Biochemist: The target is the bacterial toxin RelE: MKVHLIKVRSIENYVRDNVQSRKAFETWLSIVKRADWKSPRDIIRTFNSADILGKGSNRVVFKIGGNKYRIICQYYFGKQKVHLFVKWIGTHAFYTKLCNNEEQYFVDIY

The starting minibinder is: QYEILEKLMEEYKDDEETYKDLKEMYNLPQTPQFQEFLKKEGMTLEQLFDKMKKLPNVLEVLDFIDDILEKYKKAVQ

Modelled complex:
């Protein structure tokens, strides 16, 4: 199934404020736009380092630019498309702080 | 009846792909052709909006809209 990326403007806003991240996020975006996913396993096949969070959150964390950035998305495997909702973007360091507070399952800033 | 779609259209107005589908779902039910399509699907227009309101989150609402729009496109081809 084709991927419907929701709140893609949040990525554009992050890149505007963090200009060095642009190439890494553009690379990730191009891969997502060409993806054909049928289940969460296919996300991991496409992005081997992605982390499915569990706890019924339906969330995945992608590593962007090697280990520099993280993006948290909520996924829904629909009848026609995979809906991928951008929930949080930040550096690896801020992601670690988020996880220390167990907020990765609930954070919703977009 | 269109309140849910109006709220979502305002919230997602800067999300081009999402807004396009919401706007299409806002406009199509006003046509006799779409209402006939819904009847063939076993659904009234009231039931369509009722189901949309009862879905628990925006992702399921968007998927429901996608499914209806795709089925309609196939029916008119």
């Amino acid at each position: 199934m084709k991927v419907h990326l929701i709140k893609v403007r949040s990525i554009e806003n992050y890149v505007r404020d963090n200009v060095q991240s642009r190439k890494a996020f553009e690379t990730w975006l191009s891969i997502v736009k060409r993806a054909d996913w049928k289940s969460p396993r296919d996300i991991i096949r496409t992005f081997n380092s992605a982390d499915i969070l569990g706890k019924g959150s339906n969330r995945v964390v992608f590593k962007i630019g090697g280990n520099k950035y993280r993006i948290i998305c909520q996924y829904y495997f629909g009848k026609q498309k995979v809906h991928l909702f951008v929930k949080w973007i930040g550096t690896h360091a801020f992601y670690t702080k988020l996880c220390n507070n167990e907020e990765q399952y609930f954070v919703d800033i977009y | 009846q269109y309140e849910i779609l109006e709220k979502l259209m305002e919230e997602y107005k800067d999300d081009e792909e999402t807004y396009k589908d919401l706007k299409e779902m806002y406009n199509l039910p006003q046509t006799p052709q779409f209402q006939e399509f819904l009847k063939k699907e076993g659904m009234t227009l009231e039931q369509l909006f009722d189901k949309m309101k009862k879905l628990p989150n925006v992702l399921e609402v968007l998927d429901f809209i996608d499914d209806i729009l795709e089925k309609y496109k196939k029916a008119v081809q």

Structural biologist: Each effect reflects how a model rates a predicted interface, so structures and outcomes alike are computed, not measured.

Biochemist: What does Glu60Lys do in the binder's fifth helix?

Structural biologist: It is predicted to be damaging. Glu60 lies against target Tyr76, and with lysine the binder has no reliable placement. Positive charge may be unwelcome on this lysine-rich target surface. Glu60 stays.

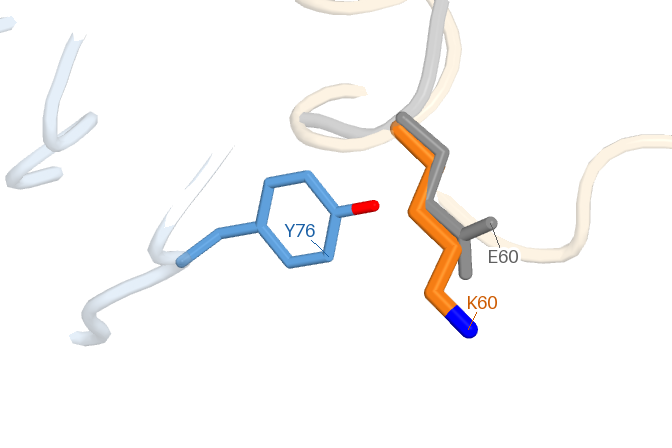
Glu60Lys beside target Tyr76, with the old side chain gray, the new one orange and the target blue. In every panel, a dashed line is a polar contact in that particular model; the discussion ignores those that don't recur across predictions.

Biochemist: And Glu70Ala, farther along that helix?

Structural biologist: Predicted binding is essentially unchanged. Alanine still touches target Gln80, suggesting that this contact needs no carboxylate. Elsewhere, binder Glu11 and Asp14 lose their contacts with target Lys7 and Arg9, respectively. The substitution is not kept.

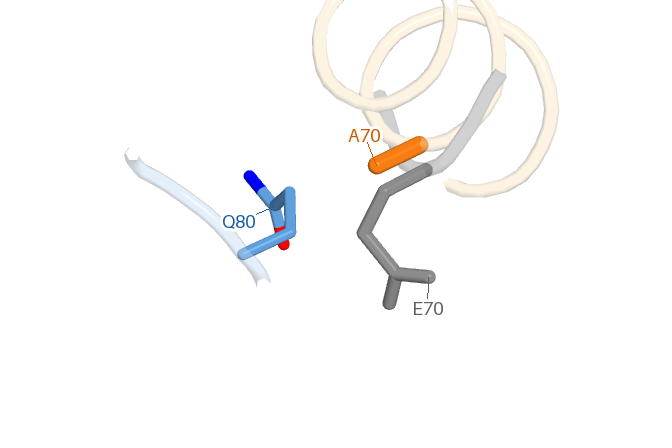
Glu70Ala next to target Gln80.

Biochemist: What about Leu59Gly with Asp63Trp, both in the fifth helix?

Structural biologist: Predicted binding is greatly reduced. Leu59 covers target Gln74, Tyr76 and Phe85, while Asp63 hydrogen-bonds to target His83 and the Lys79 backbone. The variant cannot be positioned with confidence and is dropped. Glycine removes a hydrophobic side chain and tryptophan puts bulk in a polar site, so either could be responsible.

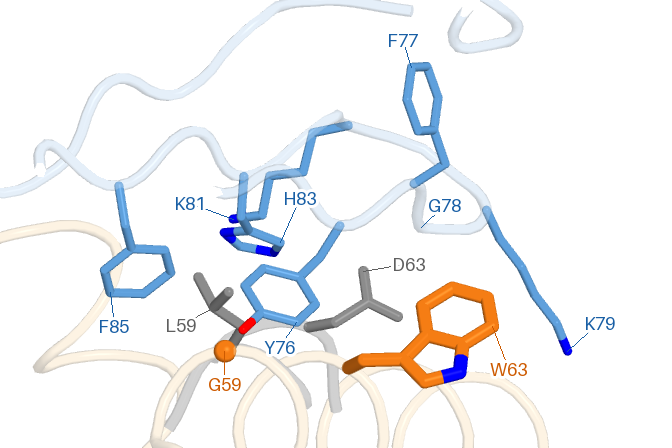
Leu59Gly and Asp63Trp among target Tyr76, Lys79, His83 and Phe85.

Biochemist: How does Leu59Pro fare?

Structural biologist: It is predicted to be advantageous, and this variant becomes the parent sequence. Proline keeps the contacts with target Tyr76 and Phe85 but gives up Gln74. Binder Leu62 now meets Phe85 in place of binder Tyr12 and Val58. These exchanges do not clearly explain the gain.

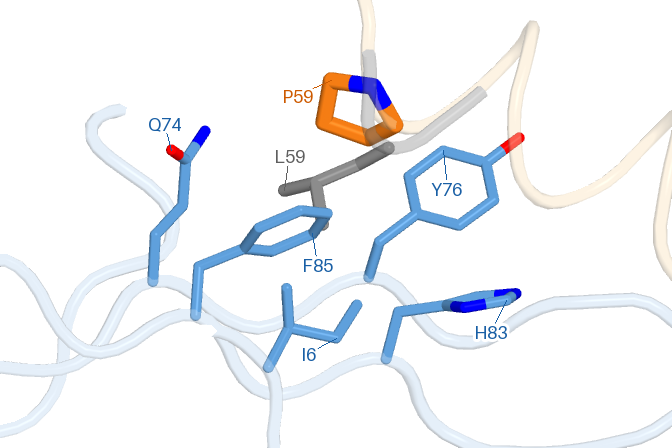
Leu59Pro facing target Gln74, Tyr76 and Phe85.

Biochemist: What happens with Asp15Leu, in the loop after the first helix?

Structural biologist: Predicted binding falls sharply, so Asp15 stays. The aspartate touches target Ile6 and hydrogen-bonds to the backbone of target Lys7. A leucine side chain cannot make that bond, which may be why no dependable pose emerges.

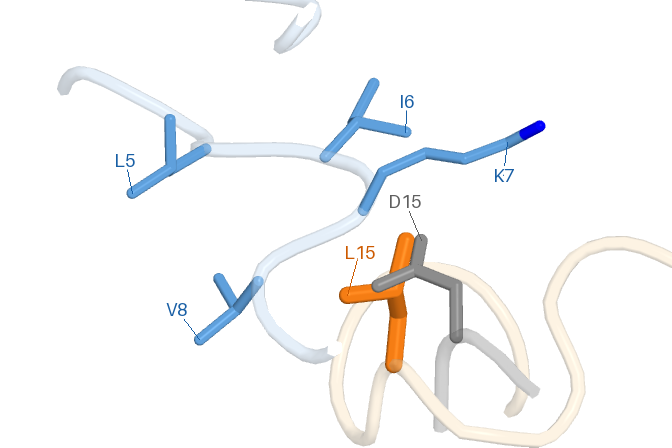
Asp15Leu alongside target Ile6 and Lys7.

Biochemist: Back in the fifth helix, what about Glu60Trp?

Structural biologist: That is predicted to be severely damaging and is discarded. Glutamate rests against target Tyr76, whereas tryptophan leaves the complex uncertain. Since lysine also does poorly, the position may prefer an acidic side chain, despite its aromatic neighbor.

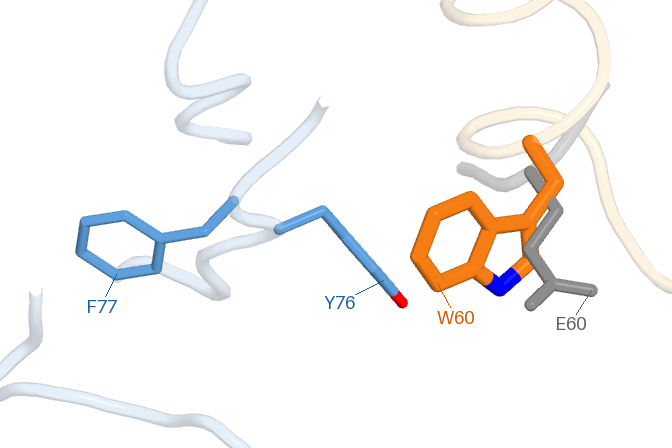
Glu60Trp near target Tyr76 and Phe77.

Biochemist: And Asp21Leu, in the second helix, together with Pro59Phe?

Structural biologist: Predicted binding is improved, and both enter the parent sequence. Residue 21 only grazes target Lys81 either way. Phe59 adds target Gln74 and His83 to proline's partners, Tyr76 and Phe85. Binder Tyr12 and Val58 regain Phe85 as Leu62 leaves it, and binder Asp63 loses His83. An aromatic ring plausibly suits this ring-rich patch of the target's strands, but this variant cannot separate the two substitutions.

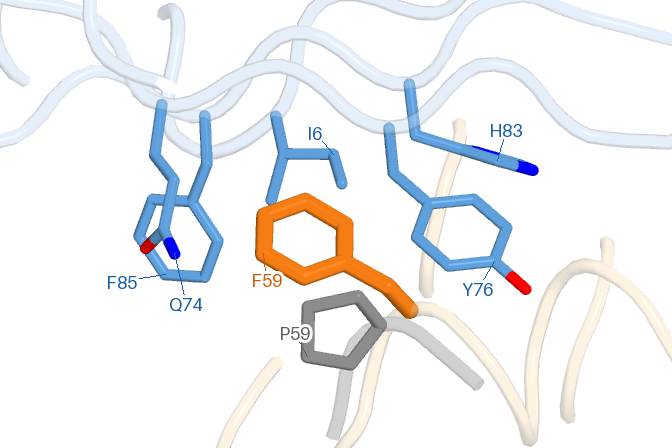
Pro59Phe against target Gln74, Tyr76, His83 and Phe85.

Biochemist: What does Asp67Gln do, later in the fifth helix?

Structural biologist: It is predicted to be tolerated, but is not adopted. Glutamine stays against target Lys79 and loses aspartate's hydrogen bond to target Gln80, so that bond seems to contribute little.

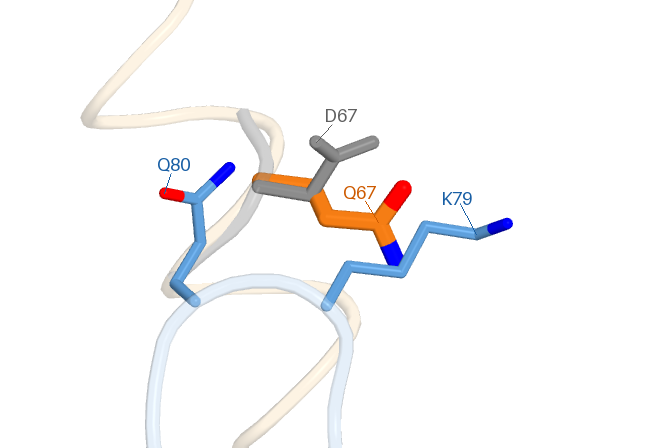
Asp67Gln beside target Lys79 and Gln80.

Biochemist: And Val58Ile, in the same helix?

Structural biologist: This is predicted to be advantageous and joins the parent sequence. Both side chains touch target Phe85, and binder Leu62 gains a contact with target Ile6. Isoleucine's extra carbon may fill this hydrophobic area more snugly.

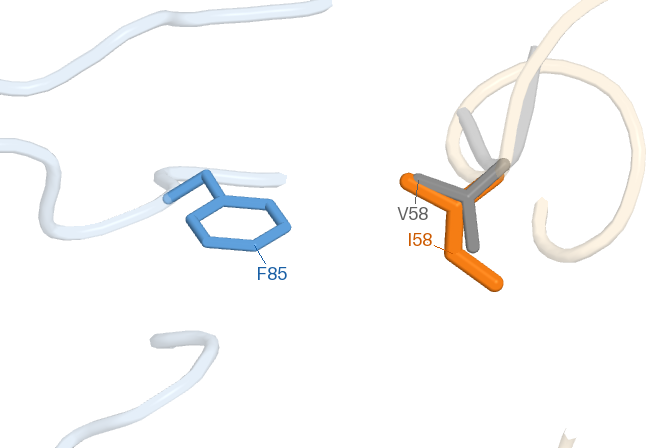
Val58Ile against target Phe85.

Biochemist: What about Glu16Asp, in the second helix, with Phe59Ile?

Structural biologist: Predicted binding is greatly reduced, and neither is kept. Residue 16 has no consistent target partner in either form. Phe59 reaches target Ile6, Gln74, Tyr76, His83 and Phe85 in the parent sequence, but isoleucine misses the first two. Binder Tyr12 also loses Ile6 and Phe85. That points toward position 59 without isolating it.

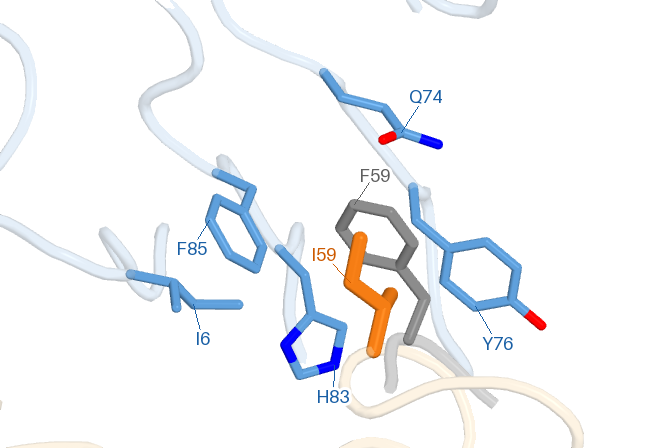
Phe59Ile among target Ile6, Gln74, Tyr76, His83 and Phe85.

Biochemist: And Phe59Ile alone?

Structural biologist: It too is predicted to be severely damaging, so the loss does not require Glu16Asp. Isoleucine keeps most of the ring's partners but loses target Ile6, while binder Thr18 and Leu62 lose packing against target His4 and His83, respectively. Hydrophobicity alone seems insufficient, and a broad, flat ring probably fits better than a beta-branched chain. Phe59 stays.

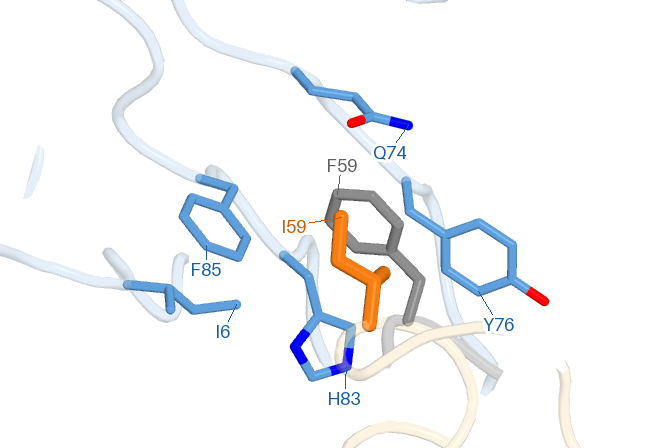
Phe59Ile alone, with target Ile6, Tyr76, His83 and Phe85.

Biochemist: What does Gln1Met do at the binder's amino terminus?

Structural biologist: Predicted binding is about unchanged. Neither residue makes lasting contact with the target, and the parent sequence keeps glutamine.

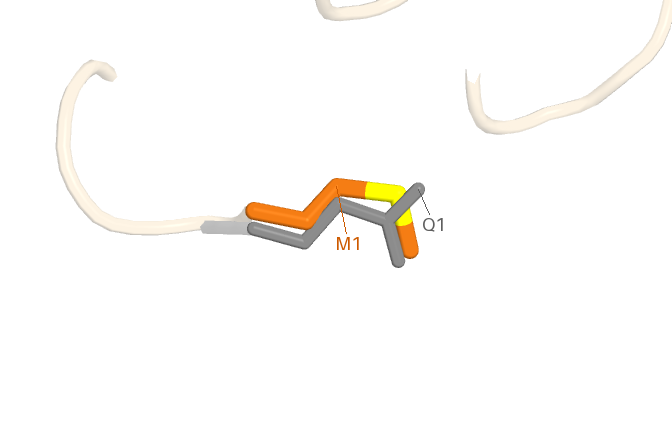
Gln1Met, with no target residue near enough to draw.

Biochemist: How about Thr18Leu, in the second helix?

Structural biologist: Predicted binding is much reduced, so Thr18 remains. Threonine both touches and hydrogen-bonds to target His4, while leucine only touches it. Nearby, binder Glu11 and Asp14 lose their backbone hydrogen bonds to target Lys7 and Arg9. The small, hydroxyl-bearing side chain may hold this whole stretch in register.

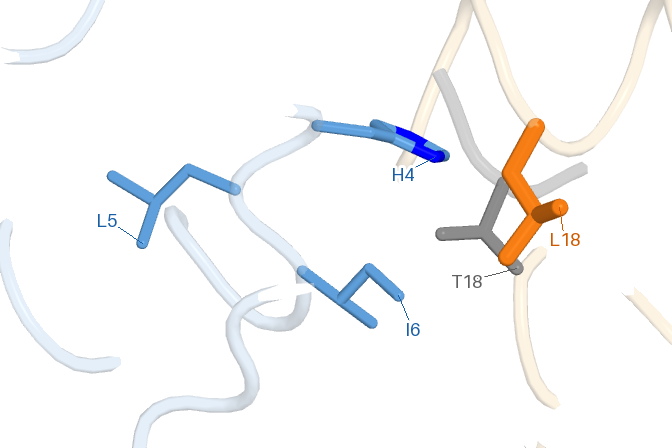
Thr18Leu next to target His4, Leu5 and Ile6.

Biochemist: And Asn27Asp, also in the second helix, paired with Glu70Ala?

Structural biologist: The pair is predicted to be tolerated, and is not carried forward. Residue 27 has no stable target contact before or after, and alanine again preserves glutamate's contact with target Gln80.

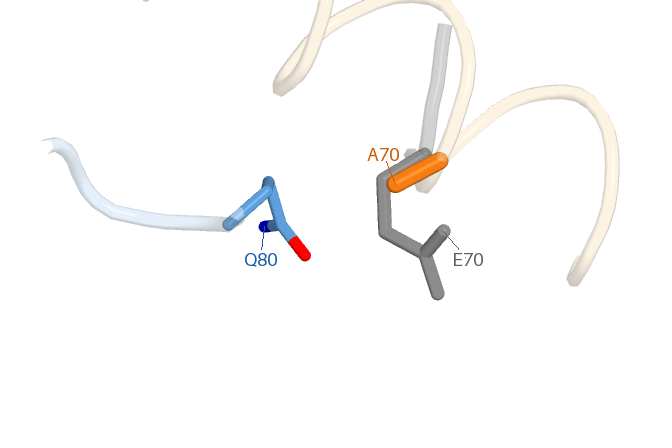
Glu70Ala beside target Gln80.

Biochemist: What happens when Thr18Tyr is combined with Asp63Ser?

Structural biologist: Predicted binding drops steeply, and the variant is set aside. The binder shifts position, with Tyr18 leaving target His4 for Ile6, Lys7 and Phe85. Ser63 lacks aspartate's bond to the target Lys79 backbone, and its own backbone bonds to target His83. New salt bridges from binder Asp15 and Glu16 to target Lys7 and Arg9 apparently fail to compensate. Either substitution could contribute to the loss.

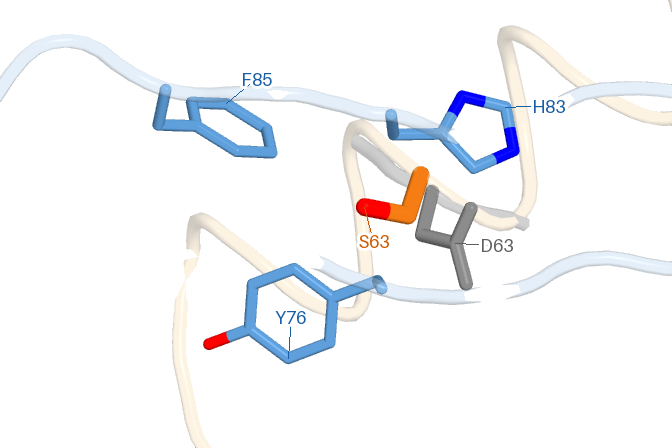
Asp63Ser near target Tyr76, His83 and Phe85, with the old binder laid onto the new pose.

Biochemist: And Asp63Ile by itself?

Structural biologist: It is predicted to be severely damaging, so Asp63 stays. Aspartate nestles against target Tyr76 and Gly78 and bonds to the Lys79 backbone, whereas isoleucine yields no trustworthy arrangement. Every variant replacing Asp63 fares badly, suggesting that this target loop favors a short carboxylate able to accept a backbone hydrogen bond.

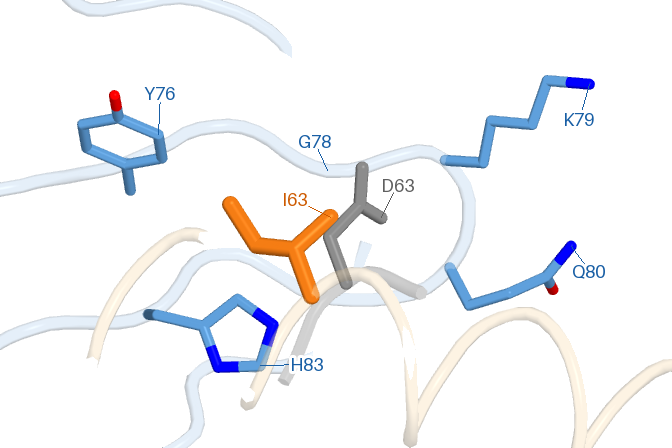
Asp63Ile beside target Tyr76, Gly78 and Lys79.

Biochemist: What about Asp66Leu, one helical turn along?

Structural biologist: Predicted binding is strongly reduced, and the substitution is rejected. Leucine still touches target Gln80 and Lys81, but loses aspartate's salt bridge to Lys81 and hydrogen bond to target His83. Binder Glu17 picks up a salt bridge to Lys81, which seems a poor replacement for those polar links.

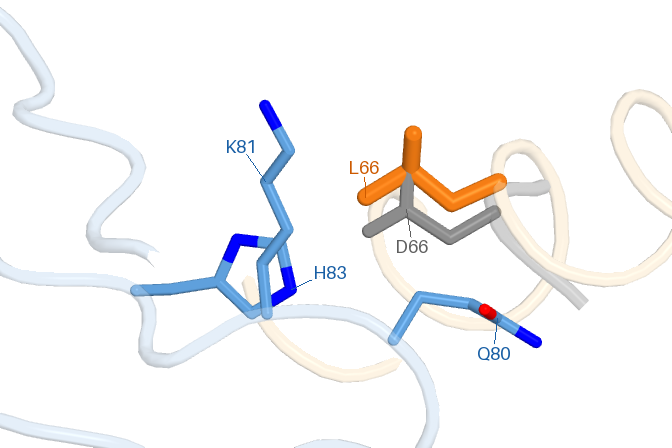
Asp66Leu among target Gln80, Lys81 and His83.

Biochemist: And Asp14Glu, in the loop after the first helix?

Structural biologist: It is predicted to be tolerated, and the parent sequence stands. A hydrogen bond from the binder's backbone to target Arg9 gives way to simple packing against that residue, with the negative charge conserved.

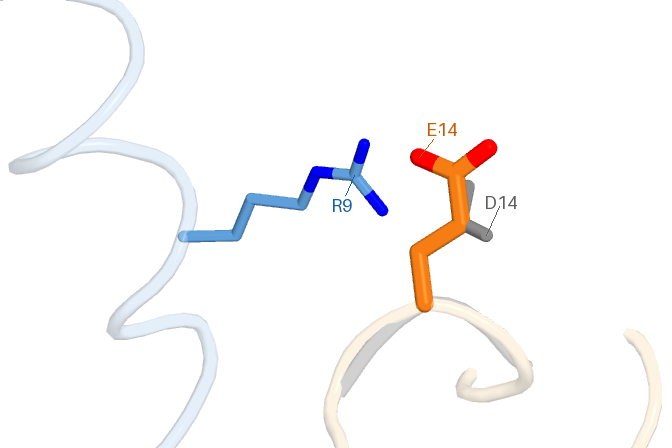
Asp14Glu next to target Arg9.

Biochemist: Which design is best overall?

Structural biologist: The one carrying Asp21Leu, Val58Ile and Leu59Phe, the last reached by way of proline. Its predicted binding is greatly improved over the start, and its interface is modelled with confidence.

Its sequence is: QYEILEKLMEEYKDDEETYKLLKEMYNLPQTPQFQEFLKKEGMTLEQLFDKMKKLPNIFEVLDFIDDILEKYKKAVQ

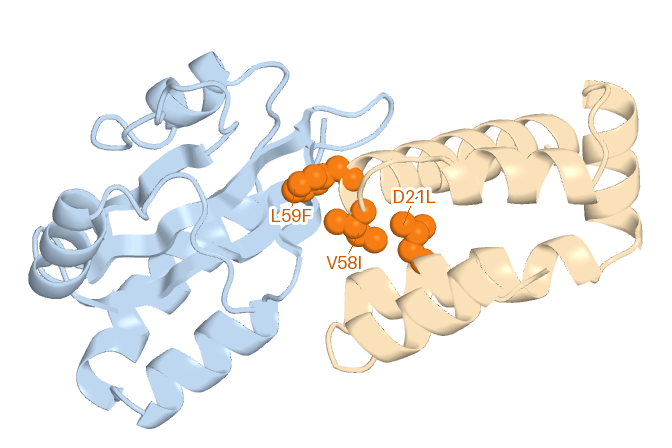
The final complex, with the target pale blue, the binder pale orange and side chains that differ from the start as orange spheres.

Biochemist: So what does RelE want from a binder?

Structural biologist: The predictions favor a hydrophobic center flanked by polar anchors. At the center, binder Phe59 spreads across target Ile6, Gln74, Tyr76, His83 and Phe85, with binder Ile58 also against Phe85. Shape seems to matter more than size alone at position 59, since proline outdoes leucine and phenylalanine far outdoes isoleucine.

Around that center, they favor small polar side chains on the binder: Asp15 and Asp63 for the target backbone at Lys7 and Lys79, Thr18 for target His4, and Asp66 for target Lys81 and His83. They disfavor hydrophobic replacements at those anchors, even where packing survives, and lysine or tryptophan in place of binder Glu60. Binder positions 1, 14, 27, 67 and 70 accept the substitutions tried, with no clear predicted gain.